Side-chain swaps in a nanobody against toluene ABC transporter substrate-binding protein

The surface this nanobody covers on toluene ABC transporter substrate-binding protein spans helices, strands and loops, with aromatic and aliphatic side chains lying among charged and polar ones. All structures and outcomes here are model predictions, so experiments might show something different.

Target sequence: MKKFIVCLILNFLSLSAYSTANDNNAGVDSYVNQLIKNGLEVFNDQNLTQDGKIAKSKMLILANLDLDWMAKFTLGVYRRTLTPEQIKQFTEVYGNYVSTVYADLVKNYHGQQPKVEQVRILDKGEFMVEMLIGTAKVNYLVRQKDASDNSSFKVSDVITEGVSMISSQQSEFMNILSNSGFDTLIDELVKKS

Starting nanobody: QVQLQESGGGLVQAGGSLRLSCAASGRTISDYDMGWYRQAPGKEREFVATISLEGDTYYADSVKGRFTISRDNAKNTVYLQMNSLKPEDTAVYYCAATNGDSGGGYASVPVYKKYWGQGTQVTVSS

Folding the sequences together gives this model.
């Protein structure tokens, strides 16, 4: 019985002298924890209106998403039939679209505490960060964009309760491309931005 | 729309081999990352192998060295060569496709597979 009086003193000395070039997990853990901290600081800022929280969330999204890669992914098979100019235009419109739509989700935040449960290595420089936000399972797909740069992490996808953001967008965008064409896709995304 | 049809499943003794085929129609597979998944009764569907549109391959740890994925874009077909089969390989095997390039280890993430075949049963007896 007295063995179960476990000292729950969490050793928080892990911030000191952390990181090696050969530890693929170390950099991504620090990145995700900082991303969580930055997000919570916006959500908890009593000096911001709801619109102010949305605007700051949009800035965090634009700084941390791998928008170029995500834009190309969401075009699916049509990426190969579009011109470089069309892809450039789409990427700019997509960045505004995704940042606007997902910044609005701050309205659904109710003080849930994010908790990292596990980091899985998918390949060199590619990670799945498994989280709980409240009771919801949320997985971040994270890529280190430059293997020599521990500050080059970007989020490539968010998977909430098994639903991928970019996979869902790809399905929607490919339906529009198939039925109505590229200009209609651009117009739809601009309208929703 | 790409449509996928698996074949080549069956009953095999432990230690044996099978080759699964996945014939595609409607679109050429040259635009797709292709993969194999499997589902045993009462379990979630699990990743087996993928091959990118550029030919890069990625395998689940449980099948590395035993299974080989390949593609023949001219025949619009993907293959899974399964050697040294074990009873725990018993499952329904599904062919799947991702629209466009998922790249690297992300090719193993099942949520990106948009098109699925109907499956083929593989049964490995001890």
């Amino acid at each position: 019985m007295k063995k179960f009086i476990v000292c729950l003193i969490l050793n928080f000395l892990s911030l000191s002298a952390y990181s090696t070039a050969n530890d693929n997990n170390a950099g991504v853990d620090s990145y995700v924890n900082q991303l969580i901290k930055n997000g919570l600081e916006v959500f908890n800022d009593q000096n911001l209106t709801q619109d102010g929280k949305i605007a700051k969330s949009k800035m965090l999204i634009l700084a941390n998403l791998d928008l170029d890669w995500m834009a190309k992914f969401t075009l699916g098979v049509y990426r190969r039939t579009l011109t470089p100019e069309q892809i450039k235009q789409f990427t700019e419109v997509y960045g505004n679209y995704v940042s606007t739509v997902y910044a609005d989700l701050v309205k659904n935040y109710h003080g849930q505490q994010p908790k990292v449960e596990q980091v899985r290595i998918l390949d060199k420089g590619e990670f799945m960060v498994e989280m709980l936000i409240g009771t919801a399972k949320v997985n971040y797909l994270v890529r280190q964009k430059d293997a020599s740069d521990n500050s080059s992490f970007k989020v490539s996808d968010v998977i909430t309760e098994g639903v991928s953001m970019i996979s869902s967008q790809q399905s929607e965008f490919m339906n529009i491309l198939s039925n109505s064409g590229f200009d209609t896709l651009i117009d739809e995304l601009v309208k929703k931005s | 729309q790409v449509q996928l049809q698996e074949s080549g499943g069956g009953l095999v003794q432990a230690g044996g081999s099978l080759r699964l085929s996945c014939a595609a129609s409607g679109r050429t597979i040259s635009d797709y990352d292709m993969g194999w998944y499997r589902q045993a009764p009462g379990k979630e569907r699990e990743f087996v192998a993928t091959i990118s549109l550029e030919g890069d391959t990625y395998y689940a740890d449980s099948v590395k060295g035993r299974f080989t994925i390949s593609r023949d874009n001219a025949k619009n077909t993907v293959y899974l060569q399964m050697n040294s089969l074990k009873p725990e390989d018993t499952a329904v095997y599904y062919c799947a496709a991702t629209n466009g390039d998922s790249g690297g280890g992300y090719a193993s993430v099942p949520v990106y597979k948009k098109y699925w075949g109907q499956g083929t049963q593989v049964t490995v007896s001890s």

Numbering runs sequentially along each chain. Every swap is made in the binder, and each mutant is built on and compared with the incumbent, the best design so far.

1. Proline 110 to aspartate and valine 111 to proline both alter CDR3. Pro110 has no steady partner, while Val111 rests on target Ser164. This mutant is predicted to perform far worse than the starting design. No reliable pose emerges, but moving a proline along the loop may distort its backbone.

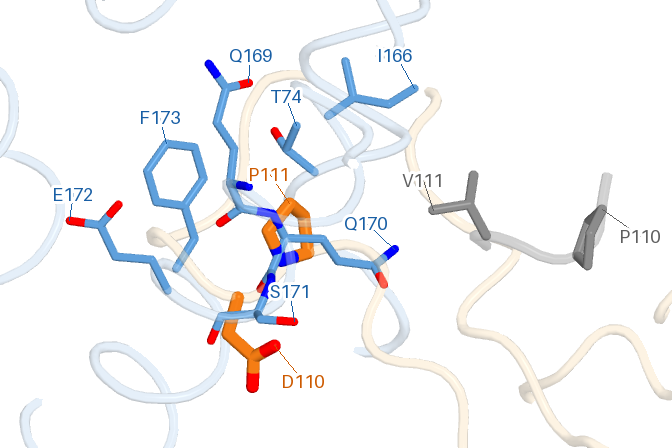
Proline 110 to aspartate and valine 111 to proline, laid onto the earlier pose near target Ile166 and Gln170, with old side chains gray, new ones orange and target residues blue. Only one of the repeated predictions is pictured each time, with dashes for its possible hydrogen bonds; the text goes by what most predictions agree on, which may be fewer bonds.

2. Serine 102 to aspartate comes with tyrosine 106 to phenylalanine, both in CDR3. Ser102 grazes target Trp69, Phe73 and Arg143, and Tyr106 sits in a pocket of target Trp69, Leu122, Glu126, Leu141, Arg143 and Ser156. Following these swaps, predicted binding is enhanced, and both are kept. Asp102 meets target Phe73, while Phe106 retains the pocket and adds a backbone hydrogen bond to Glu126. This partly greasy site may prefer a ring without a hydroxyl, though either swap could be responsible.

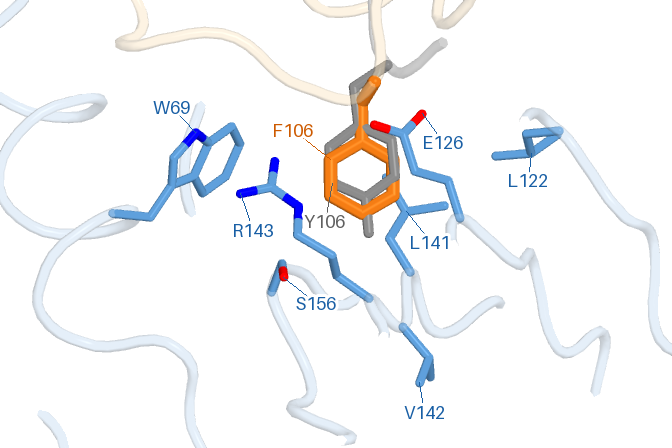
Tyrosine 106 to phenylalanine among target Trp69, Leu122, Glu126 and Leu141.

3. Phenylalanine 106 to leucine and valine 111 to leucine change the pocket residue and the contact with target Ser164. The model estimates that binding is greatly diminished. It cannot place the binder with confidence; perhaps leucine fills the pocket less well than a flat ring.

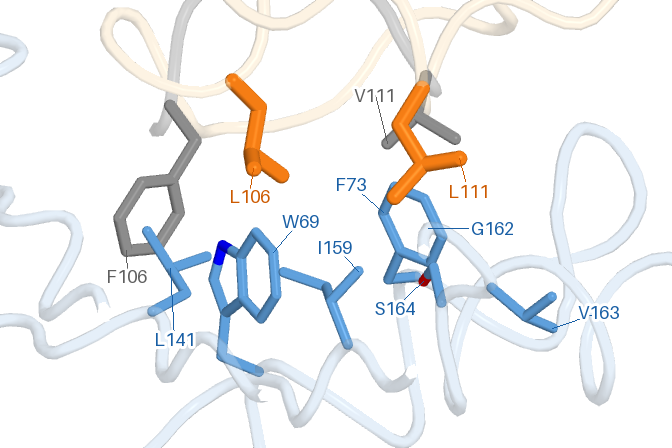
Phenylalanine 106 to leucine and valine 111 to leucine, with target Trp69, Leu141, Ile159 and Ser164.

4. Phenylalanine 106 to methionine, in the pocket, is paired with valine 109 to phenylalanine, at a CDR3 position touching target Leu141. Affinity is expected to decrease. Met106 reaches target Trp69, Phe73 and Leu141 but gives up the rest of the pocket, and Phe109 lies on target Leu122 and Met128. The added ring apparently cannot make up for the one removed.

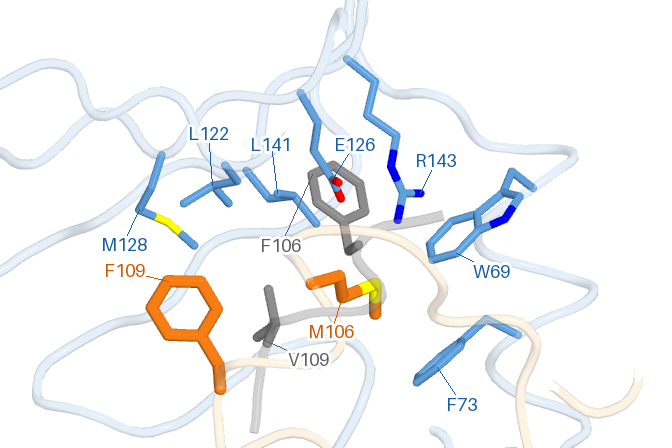
Phenylalanine 106 to methionine and valine 109 to phenylalanine, with target Trp69, Leu122, Met128 and Leu141.

5. Leucine 53 to lysine in CDR2 accompanies glycine 100 to serine in CDR3. Leu53 leans on target Arg80, and Gly100 skims target Gly76 and Val77. With this pair, modelled binding gets much worse. There is no trustworthy pose, but lysine could repel the arginine, and serine could crowd a tight turn.

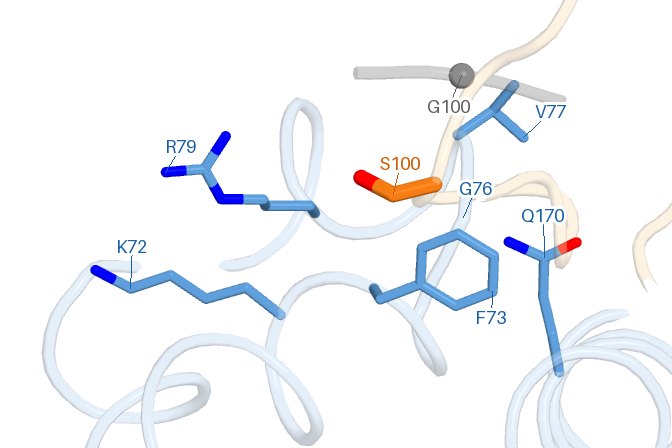
Glycine 100 to serine, laid onto the earlier pose near target Gly76 and Val77.

6. Aspartate 102 to leucine joins glycine 105 to phenylalanine in CDR3. Asp102 contacts target Phe73, while Gly105 only brushes target Trp69, Glu126 and Arg143. The nanobody is now predicted to bind more readily, and this becomes the incumbent. Leu102 stays on Phe73, and Phe105 lies against Glu126 and Arg143, with a backbone hydrogen bond to the former. The pose shifts, and binder Asp33 and Glu54 replace Asp101 as salt-bridge partners of target Arg79. Leucine plausibly suits an aromatic neighbour better than a carboxylate does.

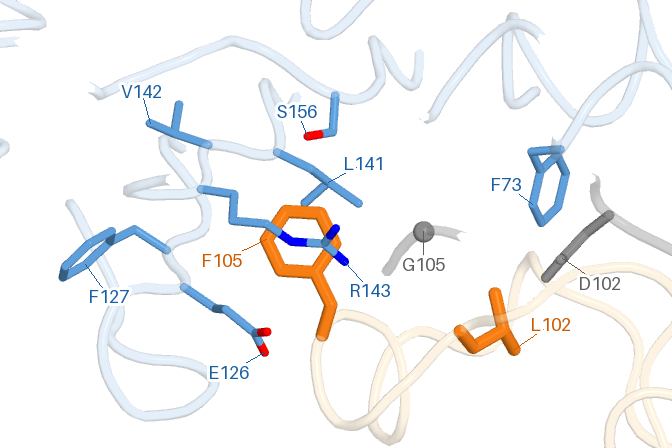
Aspartate 102 to leucine and glycine 105 to phenylalanine near target Phe73, Glu126 and Arg143, with the old binder laid onto the new pose.

7. Phenylalanine 105 to glycine removes the ring from target Glu126 and Arg143, and lysine 114 to proline changes a CDR3 residue that now lacks a steady contact. The mutant is computed to outperform the incumbent, so both swaps carry forward. Gly105 keeps the backbone bond to Glu126, suggesting that the ring is dispensable. The backbones of binder Ser30 and Leu102 gain hydrogen bonds to target Arg80 and Arg143, respectively. Pro114 makes no lasting contact but may stiffen the loop.

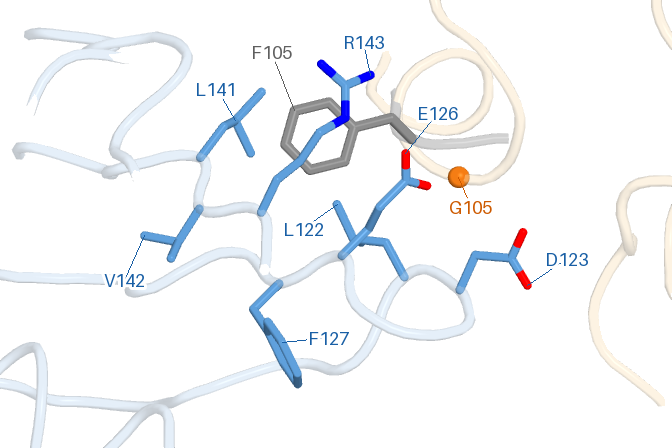
Phenylalanine 105 to glycine beside target Glu126 and Arg143.

8. Leucine 53 to alanine shortens a side chain lying across target Val77, Arg79 and Arg80, while aspartate 101 to glycine alters a CDR3 residue whose backbone bonds to target Trp69. After these swaps, predicted binding is sharply reduced. Both new residues hardly reach the target, so lost packing and a looser loop are likely causes.

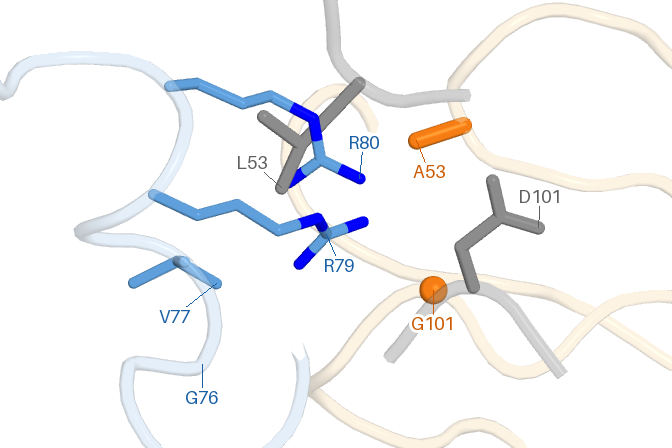
Leucine 53 to alanine and aspartate 101 to glycine, with target Val77, Arg79 and Arg80.

9. Leucine 102 to glutamine comes with serine 108 to isoleucine in CDR3. Leu102 engages target Phe73 and Arg143, and Ser108 grazes target Leu122. By the model's estimate, binding falls steeply. No dependable pose is available to explain it, and polarity at 102 is a doubtful full answer, since aspartate is tolerated in mutant 2.

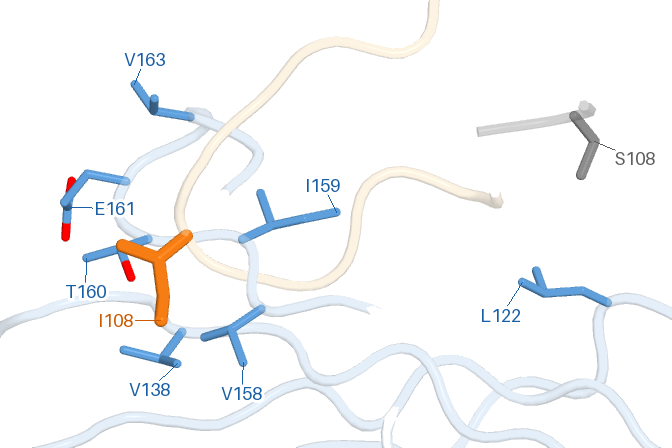
Serine 108 to isoleucine, laid onto the earlier pose near target Leu122 and Ile159.

10. Glutamate 54 to glutamine neutralizes a CDR2 salt-bridge partner of target Arg79, and serine 108 to valine changes the light contact with target Leu122. Affinity is expected to drop a long way. Val108 still only brushes Leu122, Gln54 has no steady partner, and binder Asp33 and Leu53 also let go of Arg79. The charge at 54 probably helps hold this whole patch together.

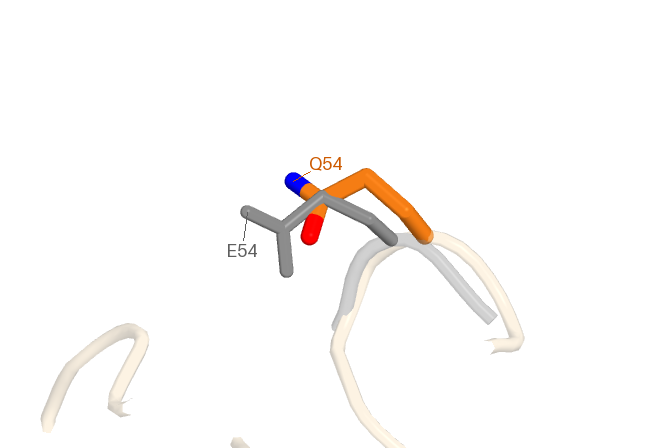
Glutamate 54 to glutamine, with the old binder laid onto the new pose and no target residue close enough to draw.

11. Leucine 53 to tryptophan is combined with valine 109 to threonine. Leu53 covers target Val77, Arg79 and Arg80, and Val109 now sits on target Leu122 and Met128. Here, modelled binding gets far worse. Trp53 retains only Arg80, while Thr109 keeps the valine's partners. The indole may be too bulky, and a hydroxyl may be unwelcome on a hydrophobic patch.

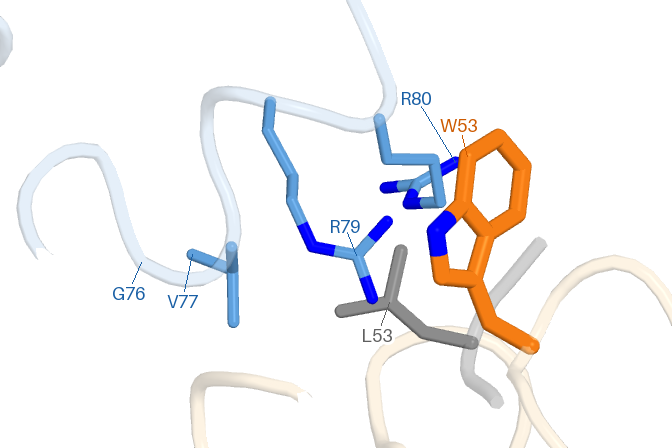
Leucine 53 to tryptophan near target Val77, Arg79 and Arg80.

12. Phenylalanine 106 to proline replaces the pocket ring, and valine 111 to isoleucine enlarges a residue touching target Ile159 and Ser164. The nanobody is predicted to bind much less readily. Pro106 holds only target Glu126 and Leu141, and Ile111 moves to target Gly162. An underfilled pocket seems the likeliest cause.

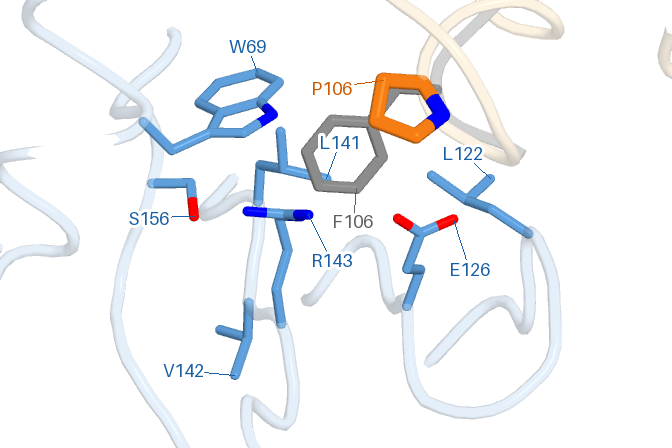
Phenylalanine 106 to proline among target Trp69, Glu126 and Leu141.

13. Leucine 53 to aspartate, facing target Val77, Arg79 and Arg80, accompanies valine 111 to isoleucine, facing target Ile159 and Ser164. The mutant is predicted to fare far worse than the incumbent. Asp53 forms salt bridges with both arginines, but it leaves Val77, and binder Glu54 loses its own bridge. Ile111 keeps the valine's contacts and adds target Val163. The neighbouring acids may simply compete, at the cost of hydrophobic packing.

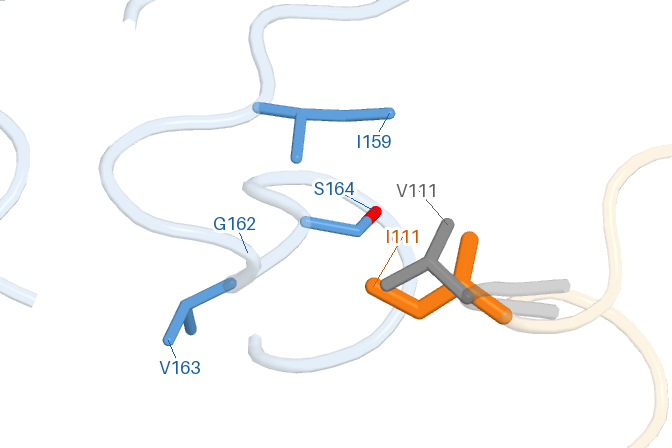
Valine 111 to isoleucine beside target Ile159, Val163 and Ser164.

14. Leucine 53 to tryptophan, on the same arginine patch, is now paired with glycine 103 to proline, at a CDR3 position skimming target Arg143. Following the swaps, computed binding is greatly reduced. Pro103 gains packing against target Trp69, Glu126 and Arg143, but Trp53 again keeps only target Arg80, and binder Glu54 loses its bridge. The repeat casts suspicion on tryptophan without isolating it.

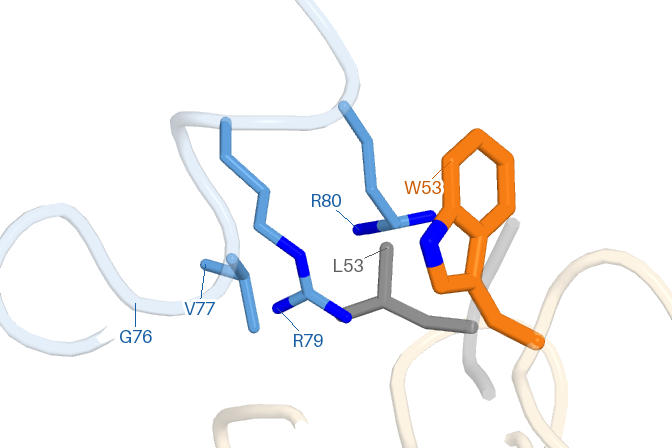
Leucine 53 to tryptophan with target Gly76, Val77, Arg79 and Arg80.

15. Glutamate 54 to proline and leucine 102 to phenylalanine change partners of target Arg79 and Phe73, respectively. The model estimates a large loss of binding. It settles on no clear pose, but removing the acid could hurt as suspected in mutant 10, and the larger ring may not fit.

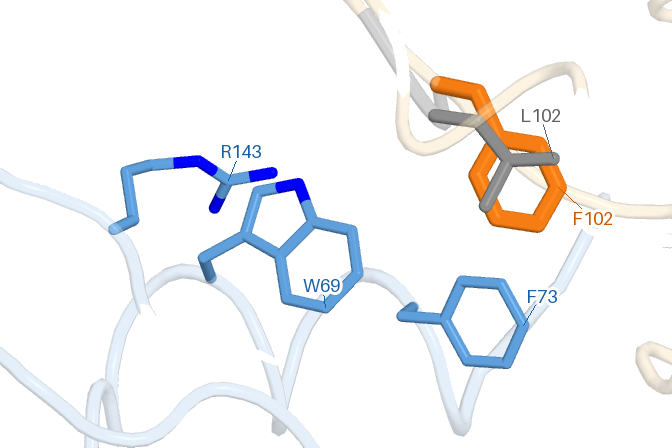
Leucine 102 to phenylalanine near target Trp69, Phe73 and Arg143.

16. Serine 52 to glutamine in CDR2 comes with serine 108 to phenylalanine. Ser52 has no steady contact, and Ser108 grazes target Leu122. Affinity is expected to increase, and both swaps are kept. Gln52 just reaches target Arg79, and Phe108 still only brushes Leu122, so the contacts do not explain the gain.

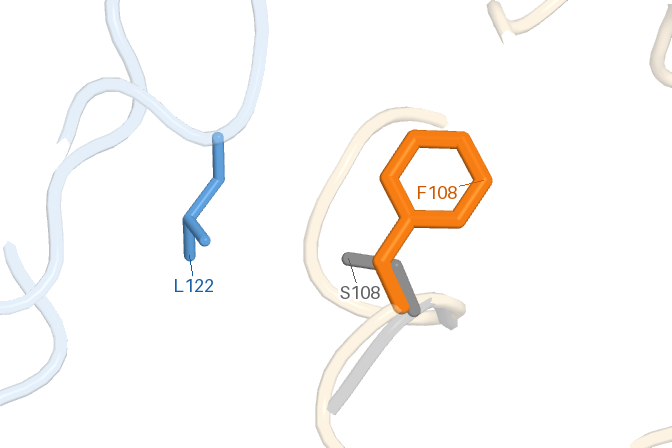
Serine 108 to phenylalanine beside target Leu122.

17. Glutamine 52 to glycine removes the side chain near target Arg79, while phenylalanine 106 to tyrosine restores the hydroxyl in the pocket. For this pair, predicted binding gets much worse. The pose shifts: Tyr106 picks up target Phe73 but leaves Leu122, Arg143 and Ser156, and binder Asp31 and Asp33 lose their bridges to target Arg80 and Arg79. Together with mutant 2, this suggests a preference for phenylalanine, although Gly52, which has no steady contact, may also loosen CDR2.

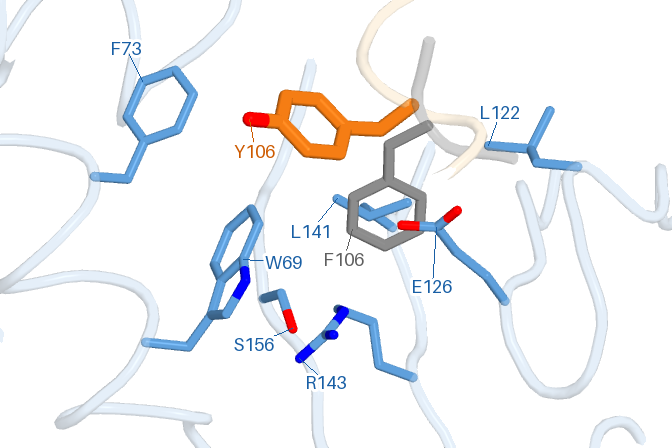
Phenylalanine 106 to tyrosine among target Trp69, Phe73, Glu126 and Leu141.

18. Glutamine 52 to aspartate, near target Arg79, joins valine 109 to tyrosine, on target Leu122 and Met128. The nanobody is computed to bind far less readily. Asp52 finds no steady partner, Tyr109 keeps only Leu122, and binder Leu53 slips off Arg79. As may also happen in mutant 4, a large ring at 109 could displace the loop.

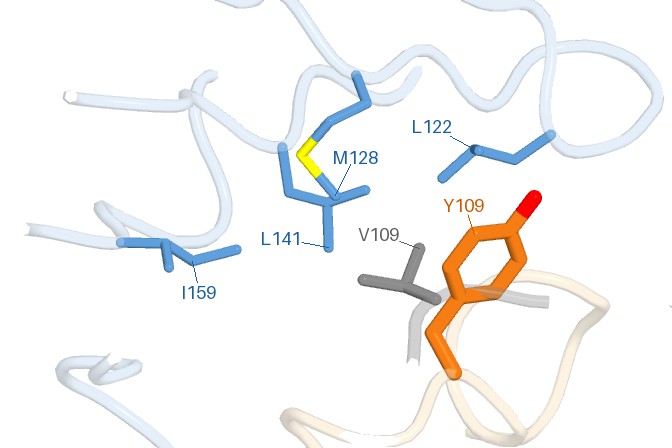
Valine 109 to tyrosine near target Leu122, Met128 and Leu141.

The best design overall is mutant 16, which is predicted to bind far better than the start and has a confidently modelled interface. It differs from the start by Gln52, Leu102, Phe106, Phe108 and Pro114.

Final nanobody: QVQLQESGGGLVQAGGSLRLSCAASGRTISDYDMGWYRQAPGKEREFVATIQLEGDTYYADSVKGRFTISRDNAKNTVYLQMNSLKPEDTAVYYCAATNGDLGGGFAFVPVYKPYWGQGTQVTVSS

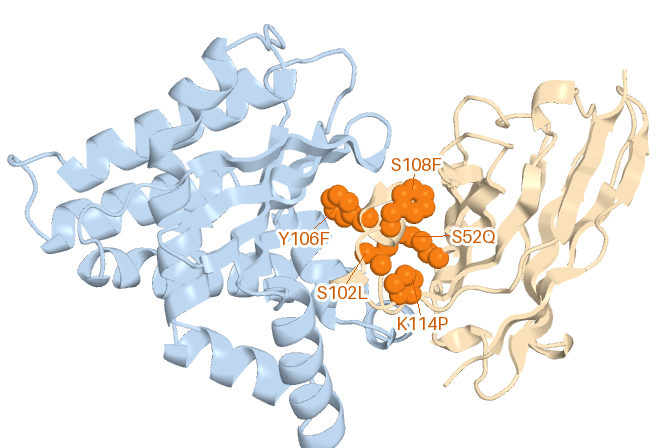
The whole final complex, with the target pale blue, the binder pale orange and side chains that differ from the start as orange spheres.

Since the swaps come in pairs, preferences at single positions are inferences. In CDR3, the predictions favor phenylalanine at 106 in the pocket around target Trp69 and Leu141, leucine at 102 against target Phe73, and compact valines at 109 and 111 against target Met128 and Ile159. Binder Tyr112, never varied, packs against target Leu141 and Ile166 and hydrogen-bonds to Asp157. Glycine suffices at 105, where the backbone makes the bond.

Around target Arg79 and Arg80, the predictions favor a medium-sized aliphatic side chain at binder position 53, supported by acids at 31, 33 and 54. They disfavor designs that shrink, enlarge or charge Leu53, remove the acid at 54, replace Phe106, enlarge either valine, or put proline at 103 or 111.